# Shaping a minibinder against an ArnR1-like winged helix protein

A lone serine sits among the leucines and aromatic rings of this site, offering a hydroxyl group on a largely hydrophobic stretch of helix. It belongs to the target, an ArnR1-like winged helix-turn-helix domain-containing protein from Methanocella, of which the sequence here may be a single domain.

Target sequence: MEKKEFEILKTLSYAGAMDVLFTVTRGKTKFTDIMFETKLNPGILNRLLKALMASDILEKDPDGYHLSNKGARIVSYTLDILALEGEKESHKDIKEILSAKTGQKVKA

The starting design is a helical minibinder of 77 residues: SRARLVARLASPLVALTLVFLHQAVLRMTGKSPDEVSDEELRRVIRENRLVRRLNERAEREGVTEDQMIELFRIVFQ

Predicted structure:
Amino acid sequence: MEKKEFEILKTLSYAGAMDVLFTVTRGKTKFTDIMFETKLNPGILNRLLKALMASDILEKDPDGYHLSNKGARIVSYTLDILALEGEKESHKDIKEILSAKTGQKVKA
Amino acid sequence: SRARLVARLASPLVALTLVFLHQAVLRMTGKSPDEVSDEELRRVIRENRLVRRLNERAEREGVTEDQMIELFRIVFQ
Repeated sequence: MEKKEFEILKTLSYAGAMDVLFTVTRGKTKFTDIMFETKLNPGILNRLLKALMASDILEKDPDGYHLSNKGARIVSYTLDILALEGEKESHKDIKEILSAKTGQKVKA
Repeated sequence: SRARLVARLASPLVALTLVFLHQAVLRMTGKSPDEVSDEELRRVIRENRLVRRLNERAEREGVTEDQMIELFRIVFQ
């Protein structure tokens, strides 16, 4: 059990992992789109996507890769943490996307 | 104990502090977790603003810098 949690953290700390999650959040869901946006080698990207799905951070459907509910929470926590450094504006687009996805419009 | 310390990973703040610490170690030292010394880890924590602020917040949750370094070893080594 503890090894599985360590694998999640190892996966998240791998070069490009956060970039993949941000890319998917922005609506780039196809393998080739993610590859071009992140500049990751296809073999590396494939292993990373598999690891993210095994951890239930990403899901796959016919349209491509998407954040699970768990993945959306991880990205949201990451953005909150980045805001502590005043990096808020550099990821504002992702924050707006996540708010719309989870907000379901209680009427603004 | 080690089991009680590892239970701290349930905190998203603690978990993400470790992720950002690992990334900061690679950027600032070029070393893997196996290669970096505790002294270098303490330097990274103090000199990287994001990691330092996250570690300060973790201390408010009761996780000391020494415990954060121990968690780094447990998780990434």

Every structure and every change in binding described here comes from computer prediction, and none from measurement at the bench.

The serine is target S13. It lies in one patch with the target's F6, L9, K10 and L12, while Y77, T78, I81, L82, L84 and E85 form another. Helix 2 of the binder spans both, helices 1 and 5 meet the first, and helix 4 meets the second. Each variant is compared with the parent sequence, meaning the best design up to that point.

## 1. F20→I

Binder F20, in helix 2, rests against the target's T78, I81 and L82. With isoleucine in its place, the variant scores below the parent sequence and is dropped. The prediction no longer settles on a reliable complex. Isoleucine is hydrophobic too, but it is smaller and branches close to the backbone, so it probably cannot cover the surface that the ring does.

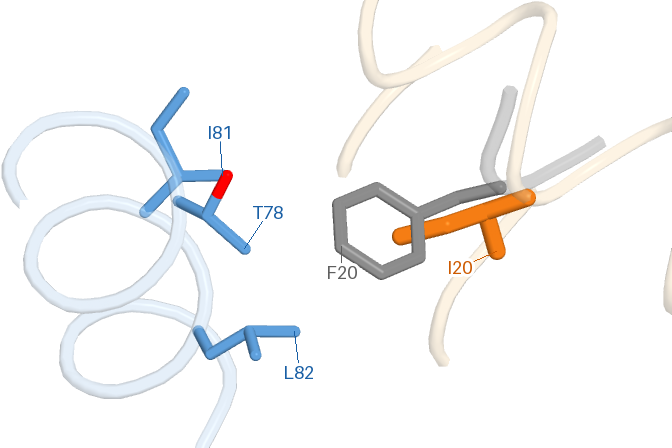
F20→I beside target T78, I81 and L82, with the old side chain in gray, the new one in orange and target residues in blue. Here and below, any dashes link polar atoms that lie close in one sampled model; a bond that most other predictions lack is treated as absent in the text.

## 2. Q23→E

Binder Q23, a turn farther along helix 2, only grazes target L12, S13 and M18. Computed binding goes down sharply with glutamate, and the glutamine stays. The variant has no dependable docked arrangement. The two side chains are nearly the same shape, which points to chemistry: glutamate gives up a hydrogen-bond donor and brings a charge to a mostly nonpolar spot.

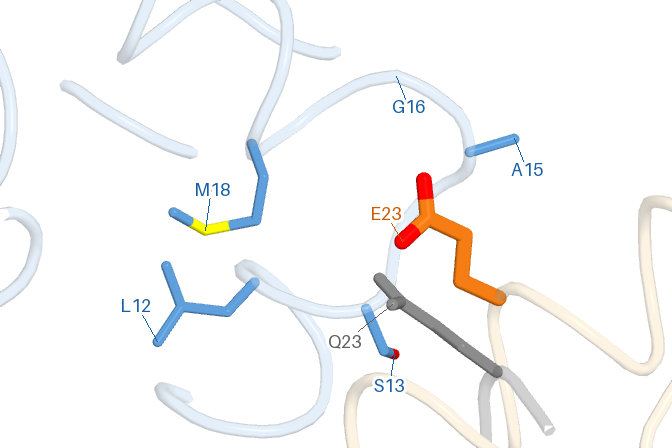
Q23→E with target L12, S13, A15, G16 and M18.

## 3. F76→Y

In helix 5, binder F76 lies against target L9, K10 and S13. Tyrosine ranks worse and is not kept. It still touches K10 and S13 and even donates or accepts a hydrogen bond with the serine, but it leaves L9. Making room for the hydroxyl may shift the ring, giving up hydrophobic packing that the new bond does not repay.

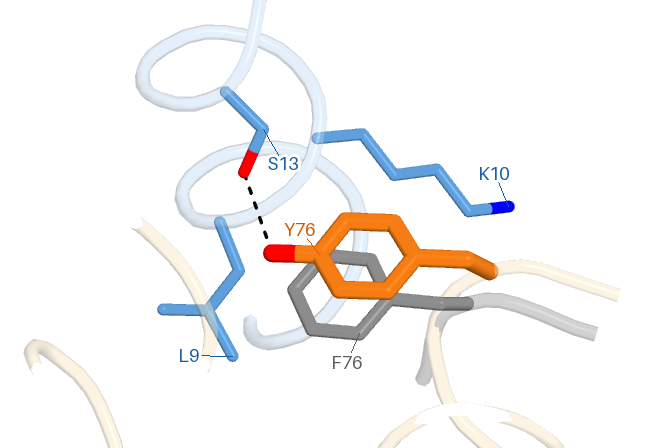
F76→Y with target L9, K10 and S13.

## 4. H22→N

Binder H22, in helix 2, both touches and hydrogen-bonds to target S13. Predicted affinity increases with asparagine, and this variant becomes the parent sequence. N22 keeps both interactions, while over in helix 4 binder R53 gains a salt bridge to target E85. The smaller amide may let the binder seat itself better, though the local contacts alone do not explain the gain.

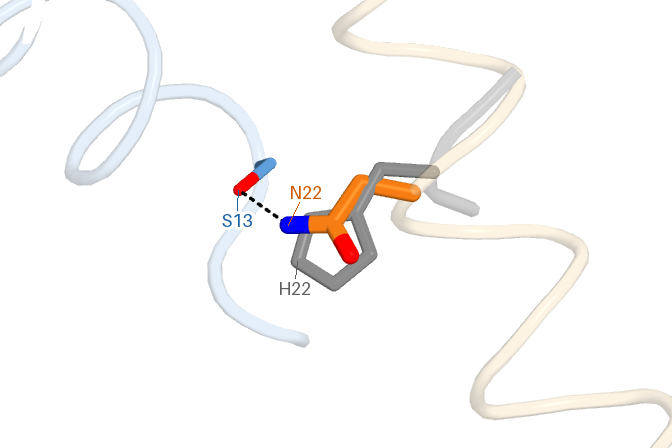
H22→N next to target S13.

## 5. V19→T/L50→F/L54→W

Binder V19, in helix 2, nestles against target L9, L12 and S13. In helix 4, binder L50 meets target L82 and E85, and binder L54 meets target I81. The combination ranks far worse and is discarded. No trustworthy complex emerges. A hydroxyl among leucines could be costly, as could two large rings in leucine-sized spaces, but this variant cannot separate those effects.

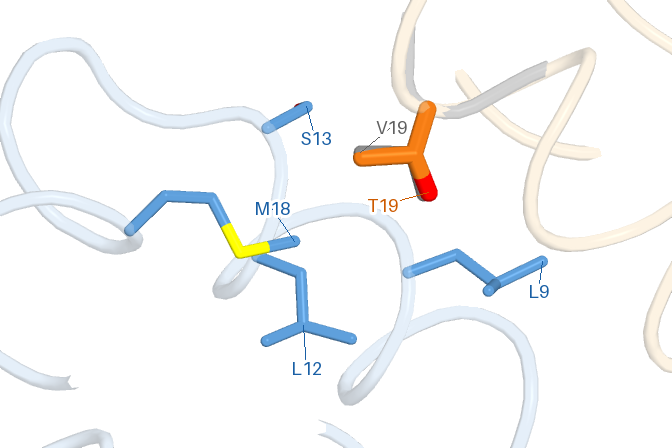
V19→T, with the variant laid onto the parent sequence's pose, beside target L9, L12, S13 and M18.

## 6. L54→F

Here only binder L54, which leans on target I81, is changed. Phenylalanine is expected to hurt a great deal, so the leucine remains. Again the binder's placement is uncertain. Both aromatic substitutions here accompany large predicted losses, suggesting that the space is too tight for a rigid ring.

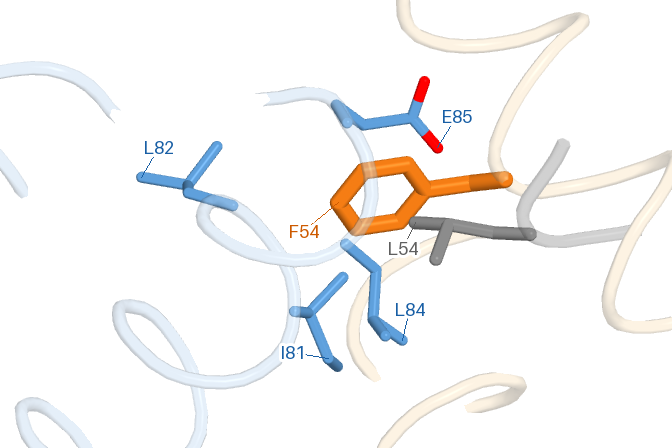
L54→F with target I81, L82, L84 and E85.

## 7. V75→I

Binder V75, in helix 5, contacts target F6 and L9. Isoleucine scores about level with the parent sequence, which is retained. I75 touches the same residues, and the binder's L9 picks up a contact with the target's L9. There seems to be room for an extra carbon, but little reward for it.

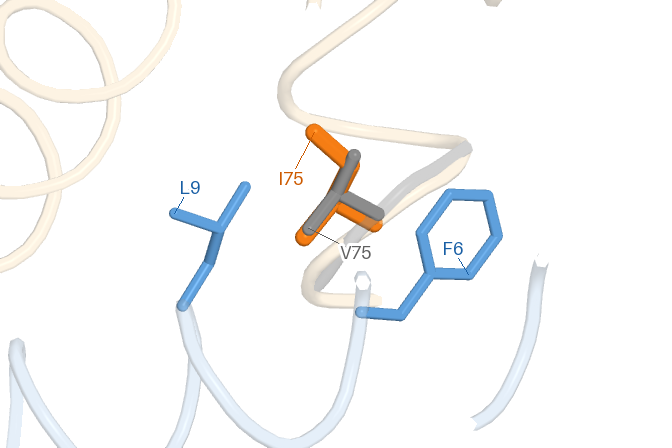
V75→I with target F6 and L9.

## 8. F76→W

In the current parent sequence, binder F76 sits on target L9 and K10. With tryptophan, predicted affinity decreases steeply and the mutation is rejected. The model cannot place this variant with confidence. Together with the tyrosine result, this suggests a space that fits a plain phenyl ring and resists anything larger or more polar.

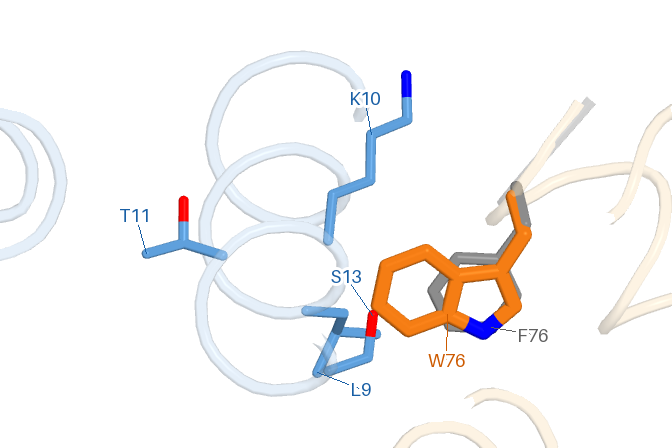
F76→W, with the variant laid onto the parent sequence's pose, beside target L9, K10, T11 and S13.

## 9. A58→V

Binder A58, in helix 4, has no lasting contact with the target. Computed binding goes up with valine, which is carried forward. V58 stays clear of the target too, but nearby binder L54 now reaches target E85, and binder R57 hydrogen-bonds to the backbone of target L84. The added bulk may adjust how helix 4 packs within the binder and thus how it meets the target.

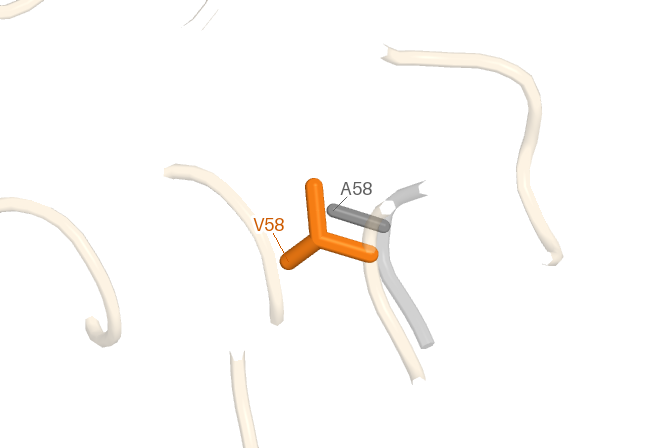
A58→V, with no target residue close enough to be drawn.

## 10. L26→N/F72→Y/R73→Y

Binder L26 in helix 2, and binder F72 and R73 in helix 5, all lack steady contact with the target. The variant scores above the parent sequence and replaces it, bringing all three mutations along. None of the new side chains engages the target consistently, so the contacts offer no explanation. An effect on the binder's own fold is possible, but no single mutation can be credited.

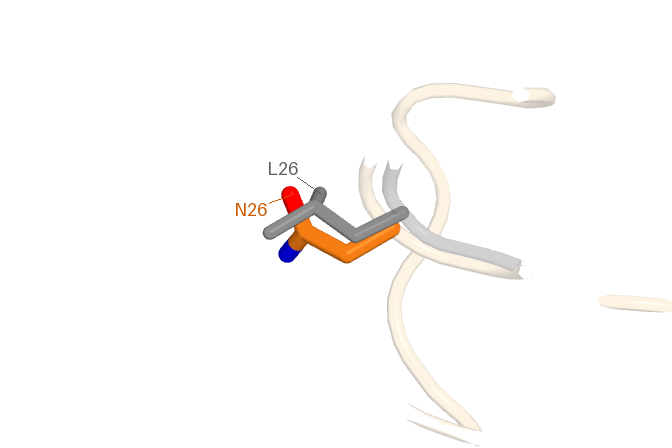
L26→N, with no target residue near enough to appear.

## 11. V19→A

Binder V19 still fills the space by target L9, L12 and S13. Trimming it to alanine sends computed binding far down, and valine is kept. No reliable binding arrangement remains. Losing two methyl groups probably leaves a gap in the hydrophobic packing. The threonine in variant 5 also gave up nonpolar surface here, although other mutations cloud that comparison.

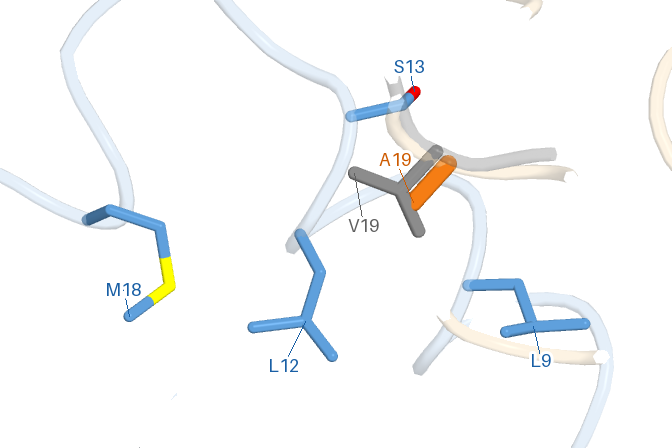
V19→A with target L9, L12, S13 and M18.

## 12. L50→V

Binder L50 reaches from helix 4 to target L82 and E85. Valine is expected to hurt and is not adopted. V50 loses L82 and merely brushes target E85 and E87. Binder R49 gains a salt bridge to target E87, but binder L16 comes away from target T78, and binder R57 stops packing against target E85. The shorter side chain probably cannot span the gap, loosening this side of the interface.

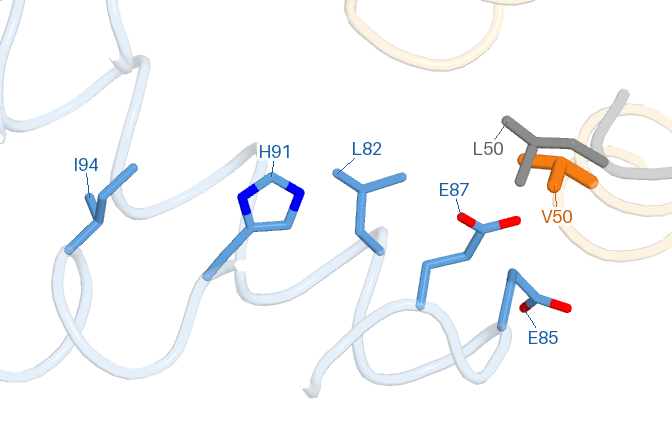
L50→V with target L82, E85, E87, H91 and I94.

## 13. V6→K/L13→Y/L16→A

Binder V6, in helix 1, touches target E2 and F6. In helix 2, binder L13 touches target I81, and binder L16 spreads across target Y77, T78 and I81. This variant ranks worse, leaving the parent sequence in place.

Binder K6 forms a salt bridge with target E2 but leaves F6. Binder Y13 keeps target I81 and adds a hydrogen bond to E85, while binder A16 holds on to I81 alone. Binder A15 also loses target L9, and binder R57 no longer packs against target L84 and E85. The polar gains seem not to cover the lost packing, though the blame cannot be assigned to one mutation.

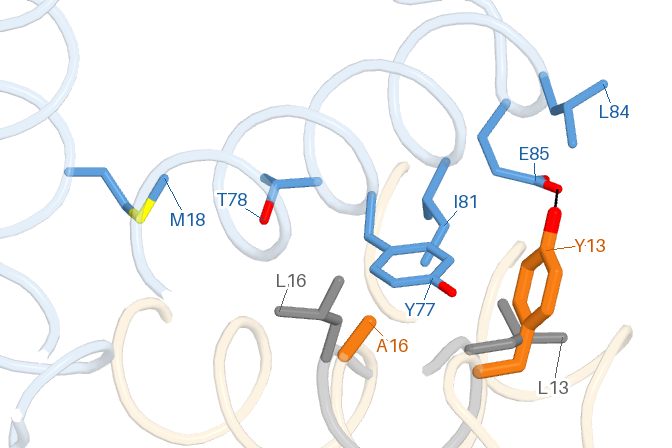
L16→A and L13→Y with target M18, Y77, T78, I81, L84 and E85.

## 14. A10→S

Binder A10, in helix 1, makes no persistent contact with the target. Predicted affinity is essentially unchanged with serine, so alanine stays. S10 does not engage the target either, and a small hydroxyl away from the interface presumably has little to act on.

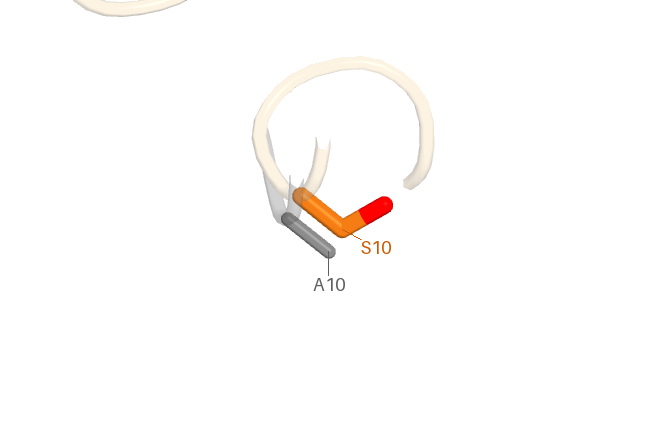
A10→S, with no target residue within drawing range.

## 15. P12→Y/R49→H/R53→S

Binder P12, in helix 2, rests on target Y77. In helix 4, binder R49 skims target E87, while binder R53 lies along target E85 and forms a salt bridge with it. The variant scores far below the parent sequence and is set aside.

Binder Y12 still meets target Y77, and binder H49 makes glancing contact with target E85. Binder S53 touches that glutamate without a salt bridge, and binder R57 ceases to pack against it. Removing two arginines from an acidic patch is a plausible cause, but replacing the proline could also alter helix 2.

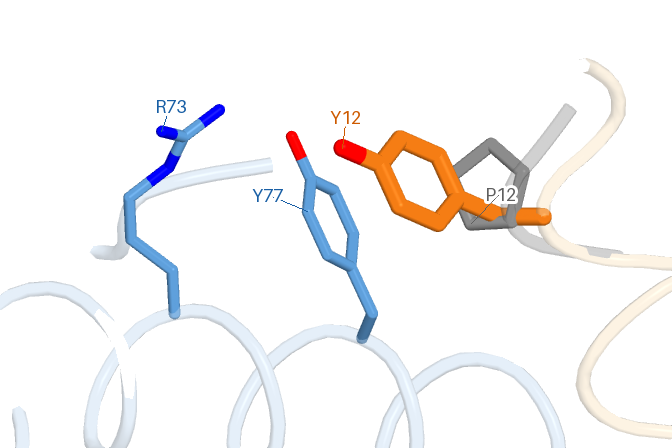
P12→Y with target R73 and Y77.

## 16. Q23→F

By now binder Q23 hydrogen-bonds to the backbone of target L12 and lies against target S13. Phenylalanine ranks far worse and goes no further. The ring loses both interactions and touches target A15 instead. Neither phenylalanine nor the earlier glutamate can donate a side-chain hydrogen bond, so glutamine's neutral amide is probably what suits this position.

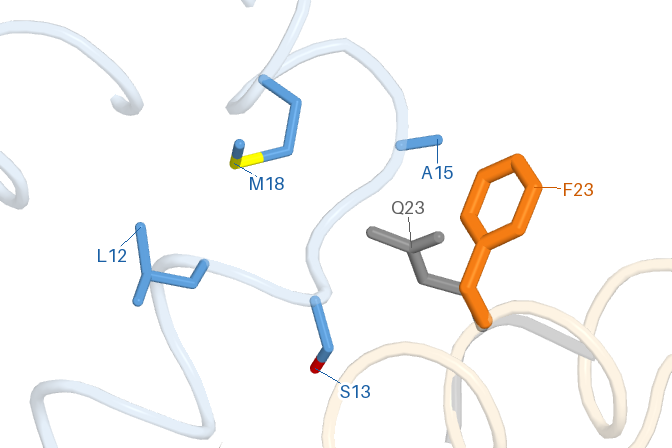
Q23→F with target L12, S13, A15 and M18.

## 17. R2→A

Binder R2, in helix 1, forms a salt bridge with target E2. With alanine, computed binding holds about steady, and the parent sequence is kept. A2 makes no regular contact with the target, while binder R49 gains a salt bridge to target E87. The original pair, near the ends of both chains, may contribute little, or the new one may offset its loss.

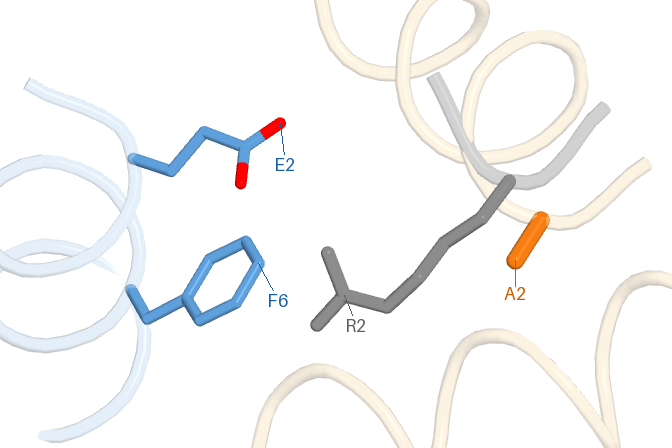
R2→A with target E2 and F6.

## The resulting design

The best design overall is variant 10, which carries H22→N/L26→N/A58→V/F72→Y/R73→Y. It ranks far better than the starting design, and its interface is predicted with confidence.

Final sequence: SRARLVARLASPLVALTLVFLNQAVNRMTGKSPDEVSDEELRRVIRENRLVRRLNERVEREGVTEDQMIELYYIVFQ

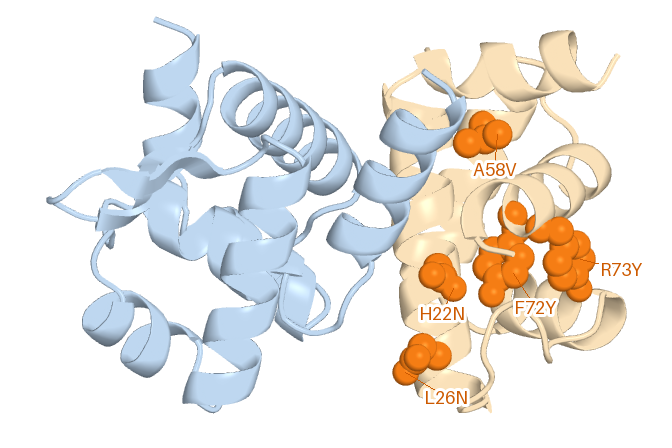
The final complex, with the target in pale blue, the binder in pale orange and side chains that differ from the start as orange spheres.

## What this target wants from a binder

The predictions favor hydrophobic side chains of closely matched size. Binder V19 and F76 cover the area around target L9, with valine or isoleucine at binder position 75 reaching target F6 as well. Across the site, binder F20 and L50 meet target L82, and binder L54 meets target I81. Binder L16 also spans this patch, though it was never changed alone.

Around target S13, the predictions favor neutral amides: binder N22 for the serine and binder Q23 for the backbone of target L12. Binder R53 and R57 pair with target E85 in the final model, but neither arginine's contribution was isolated. Positions off the interface also deserve attention, as binder V58 shows.

The changes to avoid, by these predictions, are smaller side chains at binder positions 19, 20 and 50, an aromatic ring at 54, anything larger than phenylalanine at 76, and an acid or a bulky ring at 23. Variants that gain a hydrogen bond or salt bridge while losing hydrophobic packing consistently rank worse here.